A minibinder against the GYD domain-containing protein, swap by swap

The target is a GYD domain-containing protein from Bacteria, and the sequence shown may be just one domain of it.

Target: MPIYITLYNWTDQGIHNVKDAPARIRQTCQSAEAGGGRVLGVFLTMGQYDLVAISEVPDDETYAASLLAQGMMGNVRSTSLRAFSEEEFEGIVGRLP

Starting binder, 89 residues: GLKEEVKKVLKEENISRKSLKELIEHLLEYIRERPKHAAEFAYHFNQLGDIEIKSLRGGDKEVNKNKKKVKELLKEIEKIIEEIEKEEN

Here is the predicted structure of the unmutated complex.
């Protein structure tokens, strides 16, 4: 299952309604897990980004649909990092000459 | 299950916060049984979820302020269910 690290910033709407964010995050995690994914962690962060989520997803298209659905709500903007586990990294390195 | 609950709520004049919460729970259960169809419901789940969250403060009044939107979402969900059930049968 693909691993993604999703880096978020609040939109103006998102920060204005930030008291709703914990409940919204819980609902999003429930939906992701019901759909066959797994949420490894969600963090409120200080600095360049406002939230960081780490998740496993069934496939790239499911992940993309989730990002679009989140974006359509208007509370966050995101940047994605496709990630590989340490074991996957070992496998990738093993392909090198 | 979800199909029966959707039809029940579509017939009601007003929608309670309790009924909305139950719909969302039934939708999650439906998705858990059919995870490959989860993406088809993502928009609807997020929209219904947002209304349910706002209703924590506004109660039934907040749900019914959004009644037209809720029923539109439920009609779309009903169509998705019909398509899925045709493929399964």
């Amino acid at each position: 299952m693909p691993i993604y690290i999703t880096l978020y910033n609040w939109t103006d709407q998102g920060i204005h309604n930030v008291k709703d964010a914990p409940a919204r995050i819980r609902q999003t995690c429930q939906s992701a897990e019901a759909g066959g994914g797994r949420v490894l962690g969600v963090f409120l962060t200080m600095g360049q980004y406002d939230l960081v989520a780490i998740s496993e997803v069934p496939d790239d298209e499911t992940y993309a649909a989730s990002l679009l659905a989140q974006g359509m709500m208007g509370n966050v903007r995101s940047t994605s990092l496709r990630a590989f586990s340490e074991e996957e990294f070992e496998g990738i390195v093993g392909r090198l000459p | 299950g979800l199909k029966e609950e959707v039809k029940k709520v579509l017939k009601e004049e007003n929608i309670s916060r309790k009924s909305l919460k139950e719909l969302i729970e039934h939708l999650l259960e439906y998705i858990r049984e059919r995870p490959k169809h989860a993406a088809e419901f993502a928009y609807h789940f997020n929209q219904l979820g947002d209304i349910e969250i706002k209703s924590l403060r506004g109660g039934d009044k907040e749900v019914n302020k959004n009644k037209k939107k809720v029923k539109e979402l439920l009609k779309e969900i009903e169509k998705i269910i019909e398509e899925i059930e045709k493929e399964e049968n």

Everything below, structures and binding outcomes alike, was computed by a structure prediction model, and nothing was measured in a lab.

Round 1 made two swaps in the binder's third helix, Glu52Asp and Arg57Lys. Glu52 hydrogen-bonded to the target's Gln27, and Arg57 formed a salt bridge with the target's Asp20. Note on Glu52Asp plus Arg57Lys: predicted binding went down, and by a lot, so the starting design was kept. The model couldn't place the variant reliably, so its new contacts are unknown. Both swaps kept the charge, but Asp is shorter than Glu and Lys hydrogen-bonds less richly than Arg, which may be why they were poor substitutes.

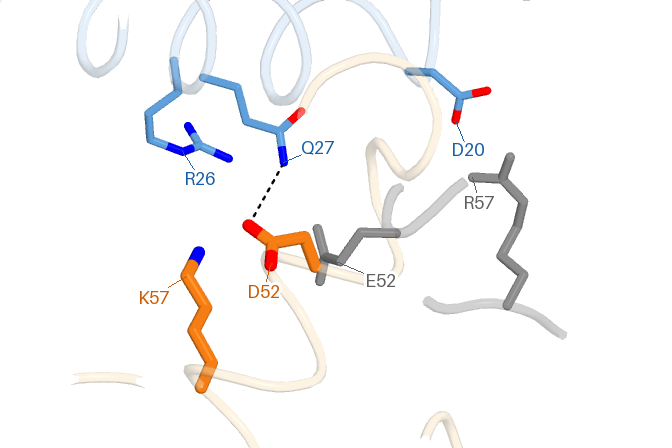
Glu52Asp and Arg57Lys near the target's Asp20, Arg26 and Gln27, with old side chains in gray, new ones in orange and target residues in blue. In every panel, a dashed line is a polar contact in that particular model; the text goes by what most predictions agree on, which may be fewer bonds.

Round 2 tried Pro35Val, in the loop between helices 2 and 3, together with Asn46Trp in helix 3. Pro35 rested against the target's Gly35, and Asn46 against its Met73. The pair was unfavorable for binding in the prediction, a plain loss rather than a huge one, and the starting design stayed on top. No trustworthy placement came out. Trp is much bulkier than Asn and may have crowded the site, but Val35 could equally be to blame.

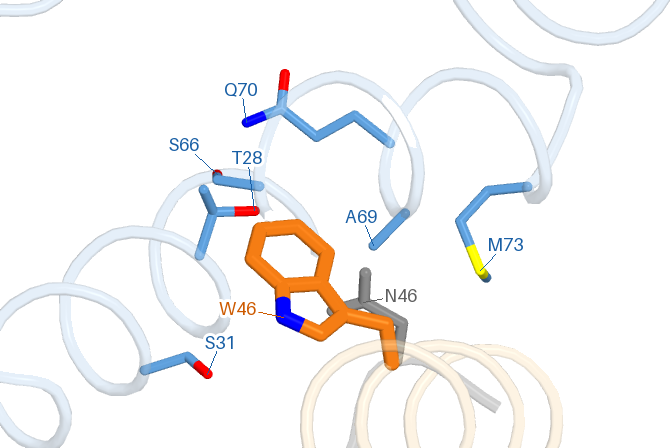
Asn46Trp with the target's Thr28, Ser31, Ser66, Ala69, Gln70 and Met73.

Round 3 went to helix 2 with Leu28Ile and Ile31Phe. Leu28 lay against the target's Gln30, and Ile31 against its Ala34. Mutant: Leu28Ile plus Ile31Phe; predicted classification: strongly affinity-reducing. The start remained the best design so far. The variant's pose was too uncertain to read contacts from. Phe is larger than Ile, so a tight fit beside Ala34 could have been upset, though the two swaps can't be separated here.

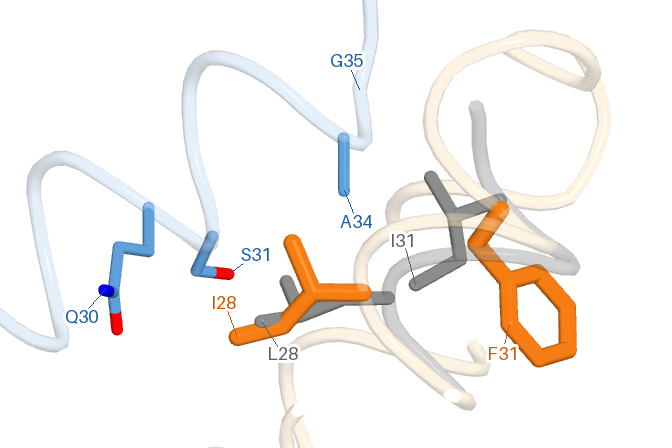
Leu28Ile and Ile31Phe beside the target's Gln30, Ser31, Ala34 and Gly35.

Round 4 made a single swap at one of those positions, Ile31Leu. As before, the old side chain sat on the target's Ala34. The binder was altered by Ile31Leu, and its modelled grip on the target was greatly loosened, so this swap was dropped too. Again the model settled on no dependable pose. Leu and Ile match in size and greasiness, so the likely culprit is side-chain shape.

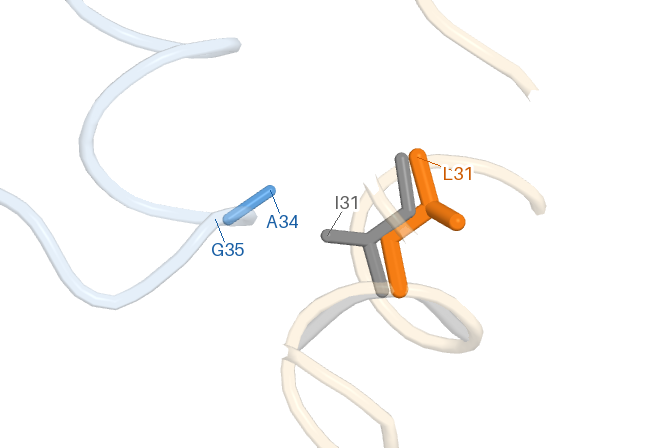
Ile31Leu near the target's Ala34 and Gly35.

Round 5 paired Glu52Gln with Ile53Glu, neighbors in helix 3. Glu52 hydrogen-bonded to the target's Gln27, while Ile53 was in contact with Asp20, Ala23, Arg24 and Gln27 of the target. Note on this pair: predicted binding went down sharply, and the start was kept. The new contacts couldn't be resolved. Glu53 would put a negative charge where a nonpolar side chain had been, with the target's Asp20 close by, and that is a plausible reason.

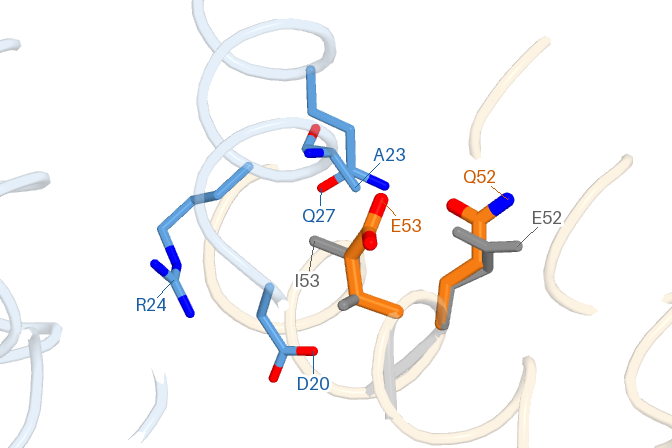
Ile53Glu and Glu52Gln, the variant laid onto the earlier design's pose, with the target's Asp20, Ala23, Arg24 and Gln27.

Round 6 was Arg32Tyr, in helix 2. Arg32 lay along the target's Ala34. The swap was very unfavorable for binding, as modelled, and the starting design carried on. The variant had no placement worth interpreting. Tyr lacks Arg's positive charge, and the target's Glu33 is right next to Ala34 in the chain, so losing that charge may have mattered.

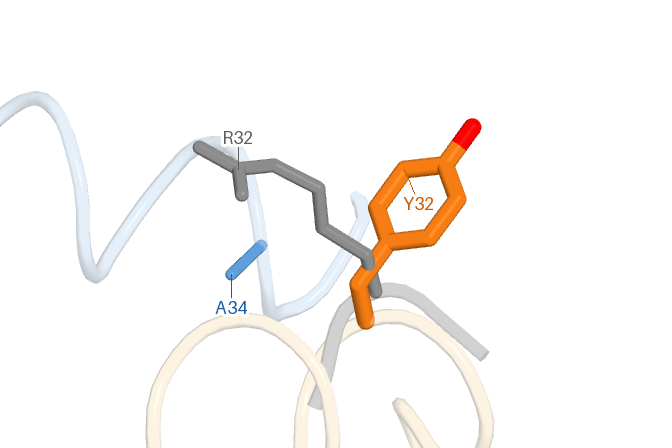
Arg32Tyr beside the target's Ala34.

Round 7 returned to the two positions from round 2 with different residues: Pro35Lys and Asn46Tyr. Pro35 still touched the target's Gly35, and Asn46 its Met73. Mutant: Pro35Lys plus Asn46Tyr; predicted classification: affinity-enhancing. This double mutant became the best design so far. Lys35 now reached the target's Gly35 and Gly36, and Tyr46 covered Thr28, Ala69, Gln70 and Met73. The broader contact from the larger aromatic side chain may have helped, but the round doesn't show which swap did the work.

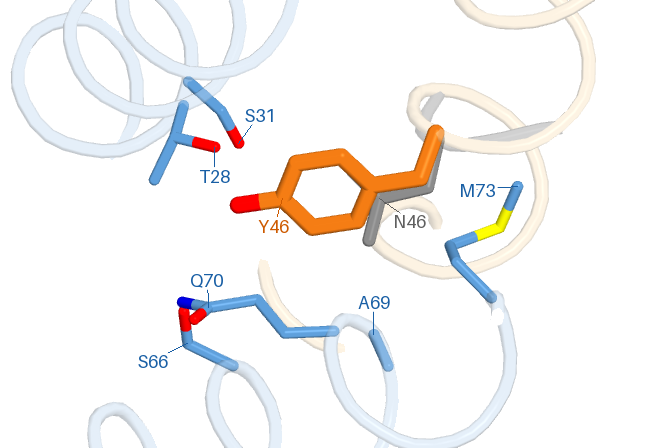
Asn46Tyr with the target's Thr28, Ser31, Ser66, Ala69, Gln70 and Met73.

Round 8 built on that with Lys35Leu and Tyr43Ile. Lys35 touched the target's Gly35 and Gly36, and Tyr43, in helix 3, sat on its Met72. The binder was altered by both swaps, and its expected grip was loosened badly, so the round 7 design held its place. No reliable pose was found. Ile can't offer Met72 an aromatic ring, which could explain part of the loss.

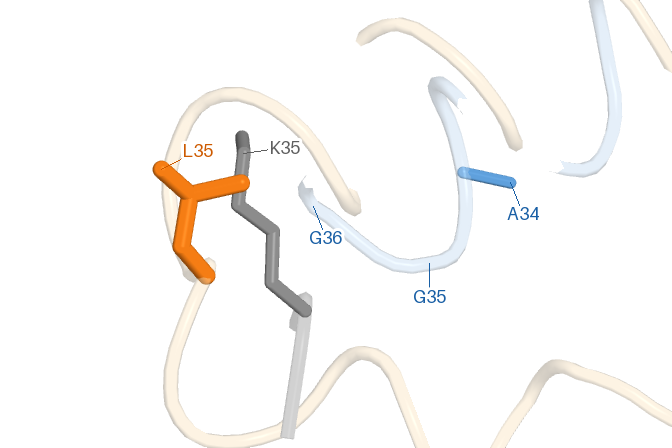
Lys35Leu near the target's Ala34, Gly35 and Gly36.

Round 9 tested Gly49Gln in helix 3. Gly49 has no side chain to offer, but its backbone hydrogen-bonded to the target's Gln27. Note on Gly49Gln: predicted binding went down, clearly but not drastically, and the swap was discarded. Oddly, the contacts looked richer. The Gln49 side chain hydrogen-bonded to Gln27 and to the backbone of Arg24, and the binder's Leu28 picked up the target's Ser31. Perhaps the added bulk cost more than those contacts gave back.

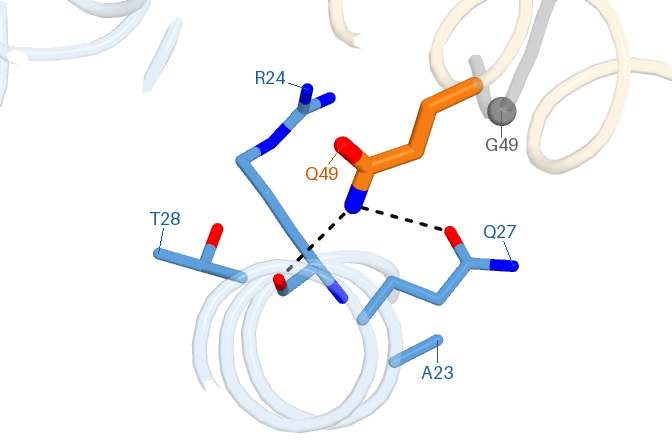
Gly49Gln among the target's Ala23, Arg24, Gln27 and Thr28.

Round 10 combined the same Gly49Gln with Glu78Leu, in helix 4. Gly49 made its backbone hydrogen bond to the target's Gln27, while Glu78 had no lasting contact with the target. The combination was highly unfavorable for binding, according to the model, and the round 7 design stayed in front. With no dependable pose, the contacts can't explain why. Gln49 had already been a predicted loss alone, but Leu78 hadn't been tested by itself.

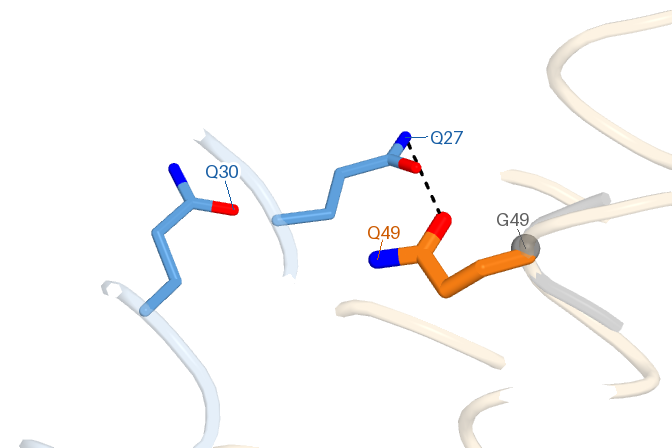
Gly49Gln with the target's Gln27 and Gln30.

Round 11 swapped Phe45Leu and Gly49Leu, both in helix 3. Phe45 lay on the target's Gln27 and Ser31, and Gly49 gave its backbone hydrogen bond to Gln27. Mutant: Phe45Leu plus Gly49Leu; predicted classification: strongly affinity-reducing. Neither was carried forward. The variant couldn't be placed with confidence. One swap removed an aromatic ring and the other put bulk where there had been none, and either could have hurt.

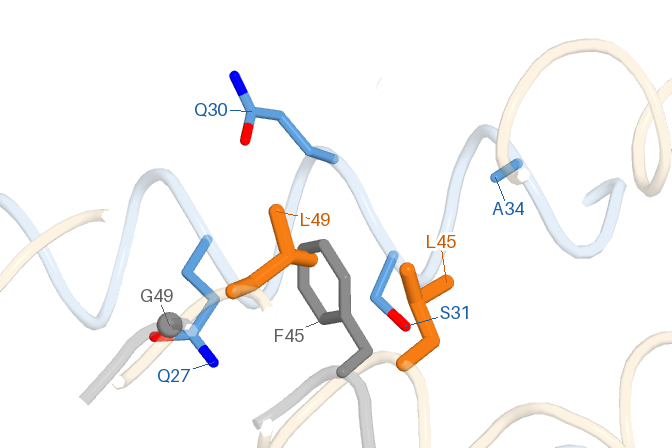
Phe45Leu and Gly49Leu near the target's Gln27, Gln30, Ser31 and Ala34.

Round 12 was a single swap in helix 3, Gln47Ala. Gln47 rested on the target's Met73. The binder was altered by Gln47Ala, and its predicted grip on the target was tightened, making this the best design so far. Ala47 kept its contact with Met73. Elsewhere, the binder's Ala42 now met the target's Ala65, and Tyr43 added Met73. A small nonpolar side chain probably suits greasy Met73 better than a polar amide does.

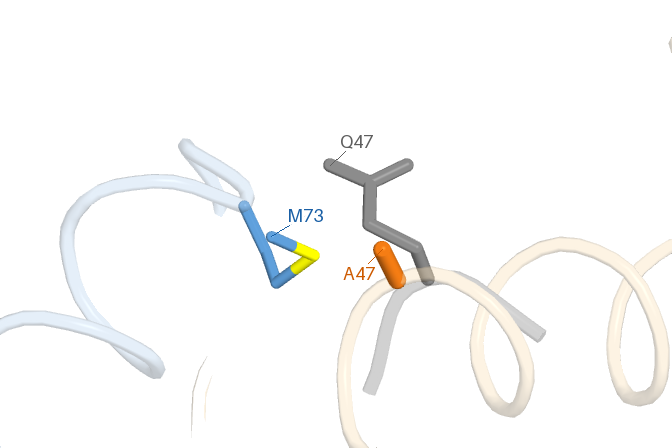
Gln47Ala beside the target's Met73.

Round 13 added Ala38Glu and Glu52Ala, both in helix 3. Each old residue made only marginal contact, Ala38 with the target's Gly35 and Glu52 with its Gln27. Note on this pair: computed binding went down a great deal, and the round 12 design was retained. The whole pose shifted, neither new residue held a steady contact, and Tyr46 lost a hydrogen bond to the target's Ser66. A charged, larger Glu38 may have disturbed the packing, but Ala52 can't be ruled out.

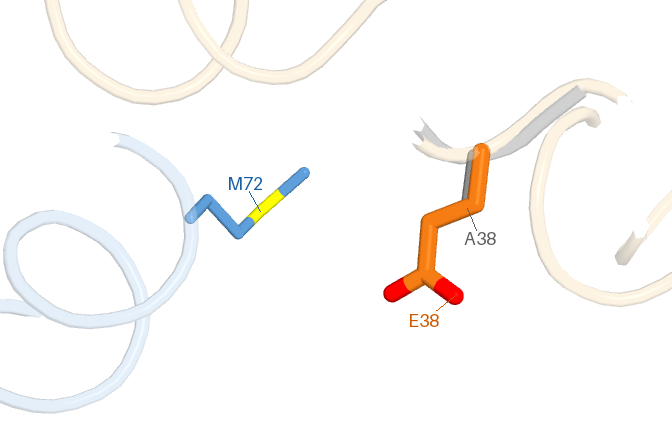
Ala38Glu and the target's Met72, with the old binder laid onto the new pose.

Round 14 paired Tyr43Leu with Arg57Lys in helix 3. Tyr43 was packed against the target's Met72 and Met73, and Arg57 was salt-bridged to its Asp20. The pair was severely unfavorable for binding in the prediction, so the round 12 design stayed put. Its pose was unclear. Leu43 is greasy but not aromatic, so the lost ring is a reasonable suspect, alongside the Arg57 change.

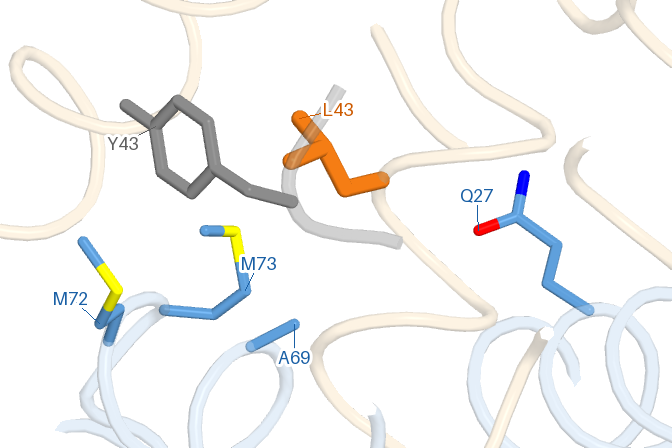
Tyr43Leu, the variant laid onto the earlier design's pose, with the target's Gln27, Ala69, Met72 and Met73.

Round 15 repeated Gly49Gln, this time with Ala47 in place. Gly49 was again using its backbone to hydrogen-bond the target's Gln27. Mutant: Gly49Gln; predicted classification: affinity-reducing, a plain drop. The swap was left out. Gln49 made the same side-chain hydrogen bonds as in round 9, to Gln27 and the backbone of Arg24. Leu28 also gained Ser31, and Tyr46 gained a hydrogen bond to Gln70. Extra contacts again failed to pay, which fits a cost for side-chain bulk here.

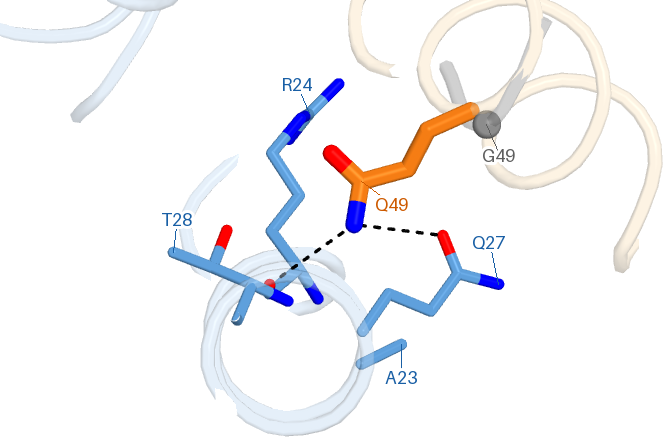
Gly49Gln, in the design carrying Ala47, with the target's Ala23, Arg24, Gln27 and Thr28.

Round 16 was Ile53Asp alone. Ile53 covered the target's Asp20, Ala23, Arg24 and Gln27. The binder was altered by Ile53Asp, and its modelled grip was loosened severely, so Ile53 stayed. Asp53 ended up close to the target's Asp20, and like charges repel. The salt bridge from Arg57 to Asp20 disappeared, as did Ala42's contact with Ala65, while Phe45 gained Gln30.

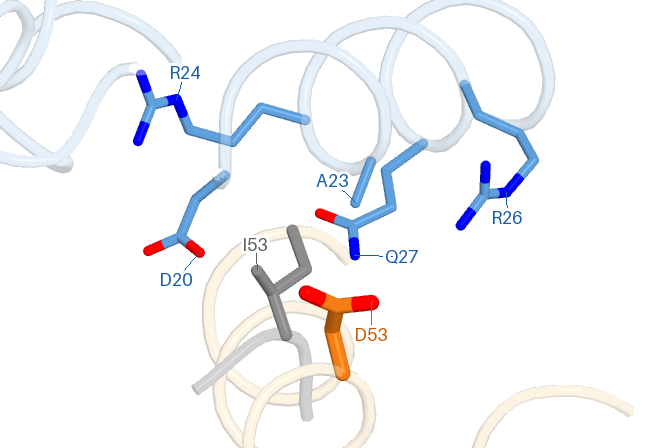
Ile53Asp with the target's Asp20, Ala23, Arg24, Arg26 and Gln27.

Round 17 was Tyr46Ser. Tyr46 touched the target's Thr28, Ala69, Gln70 and Met73 and hydrogen-bonded to its Ser66. Note on Tyr46Ser: predicted binding stayed put, more or less, and the design with Tyr46 was kept. Ser46 held on to Met73 only. The contacts don't explain why losing so many of them cost so little.

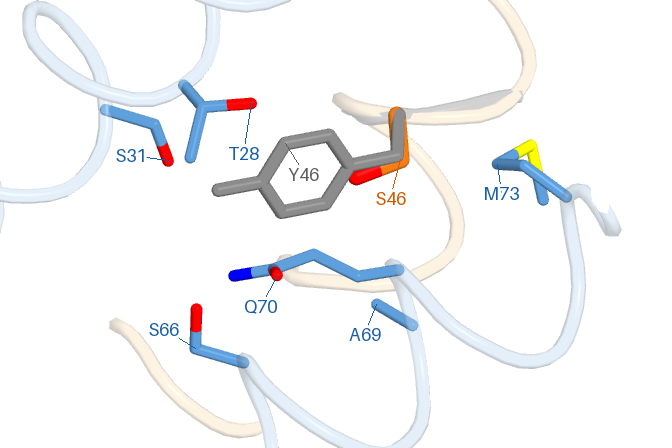
Tyr46Ser with the target's Thr28, Ser31, Ser66, Ala69, Gln70 and Met73.

Round 18 tried Lys35Tyr in the loop and Ala42Phe in helix 3. Lys35 touched the target's Gly35 and Gly36, and Ala42 its Ala65. Together they were very unfavorable for binding, by the model's estimate, and neither was adopted. The pose was too doubtful to read. Phe is far larger than Ala and may not fit against Ala65, though Tyr35 could share the blame.

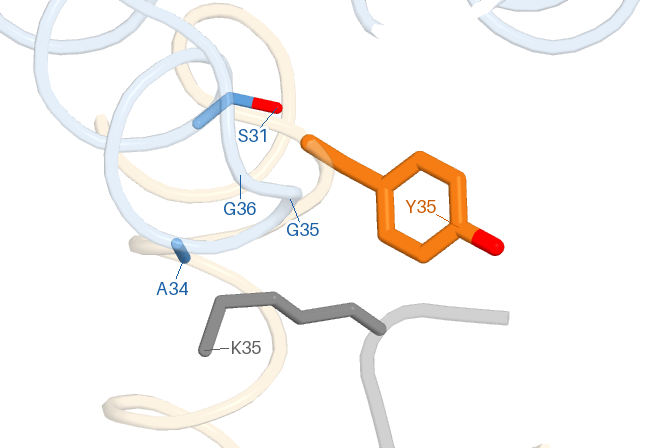
Lys35Tyr, the variant laid onto the earlier design's pose, near the target's Ser31, Ala34, Gly35 and Gly36.

Round 19 swapped Lys35Pro, restoring the original loop residue, and Glu78Leu in helix 4. Lys35 touched the target's Gly35 and Gly36, and Glu78 had no steady contact with the target. Mutant: Lys35Pro plus Glu78Leu; predicted classification: affinity-enhancing. Both were carried forward. Pro35 touched only Gly35, and Leu78 still met nothing on the target, so the contacts don't explain the gain. Proline's rigidity might steady the loop, but the two swaps weren't separated.

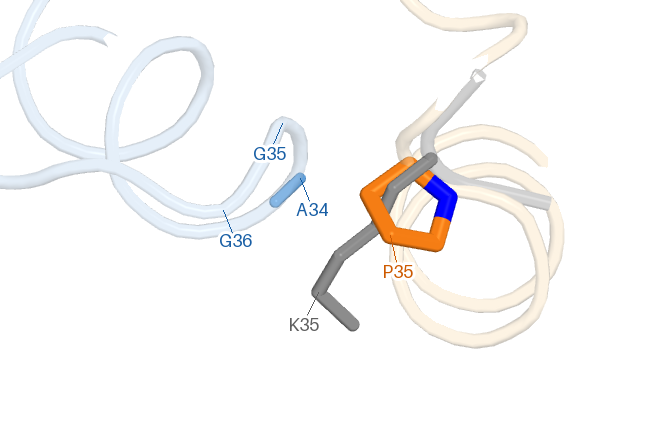
Lys35Pro beside the target's Ala34, Gly35 and Gly36.

That round 19 design finished as the overall best, predicted to bind far better than the start. It differs from the start by Asn46Tyr, Gln47Ala and Glu78Leu.

Final binder: GLKEEVKKVLKEENISRKSLKELIEHLLEYIRERPKHAAEFAYHFYALGDIEIKSLRGGDKEVNKNKKKVKELLKEILKIIEEIEKEEN

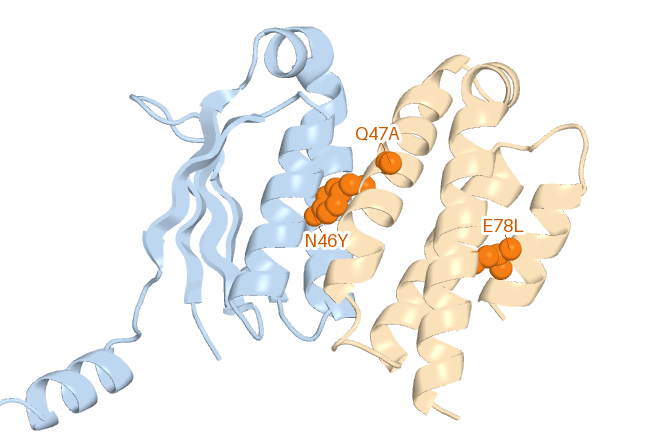
The whole final complex, target in pale blue and binder in pale orange, with the side chains that differ from the start shown as orange spheres.

So what does this target want from a binder? The predictions favor a nonpolar side chain at position 53, against the target's Asp20, Ala23 and Arg24. Asp there was a large predicted loss by itself, and Glu fared as badly alongside another swap. In helix 2, keep Ile31 on Ala34, since even Leu was heavily penalized, and keep Arg32, which in the final model forms a salt bridge with Glu33. Leave Gly49 without a side chain: Gln lost ground both times it was tried alone, despite extra hydrogen bonds. Near Met73, small, nonpolar Ala47 was preferred to Gln.

Other lessons are softer because swaps came together. Aromatic residues look right at 43, against Met72 and Met73, and at 45, against Gln27 and Ser31. Small Ala42 seems to suit Ala65. Pro35 is a sensible choice beside Gly35, but its own contribution is unproven, as is Leu78's. Changes at Glu52 and Arg57 always appeared in losing pairs, so keeping both is the cautious choice. Tyr46 makes many contacts, yet Ser was predicted to do about as well, so that position looks tolerant. Above all, avoid negative charge near Asp20, and don't assume that more contacts mean tighter predicted binding.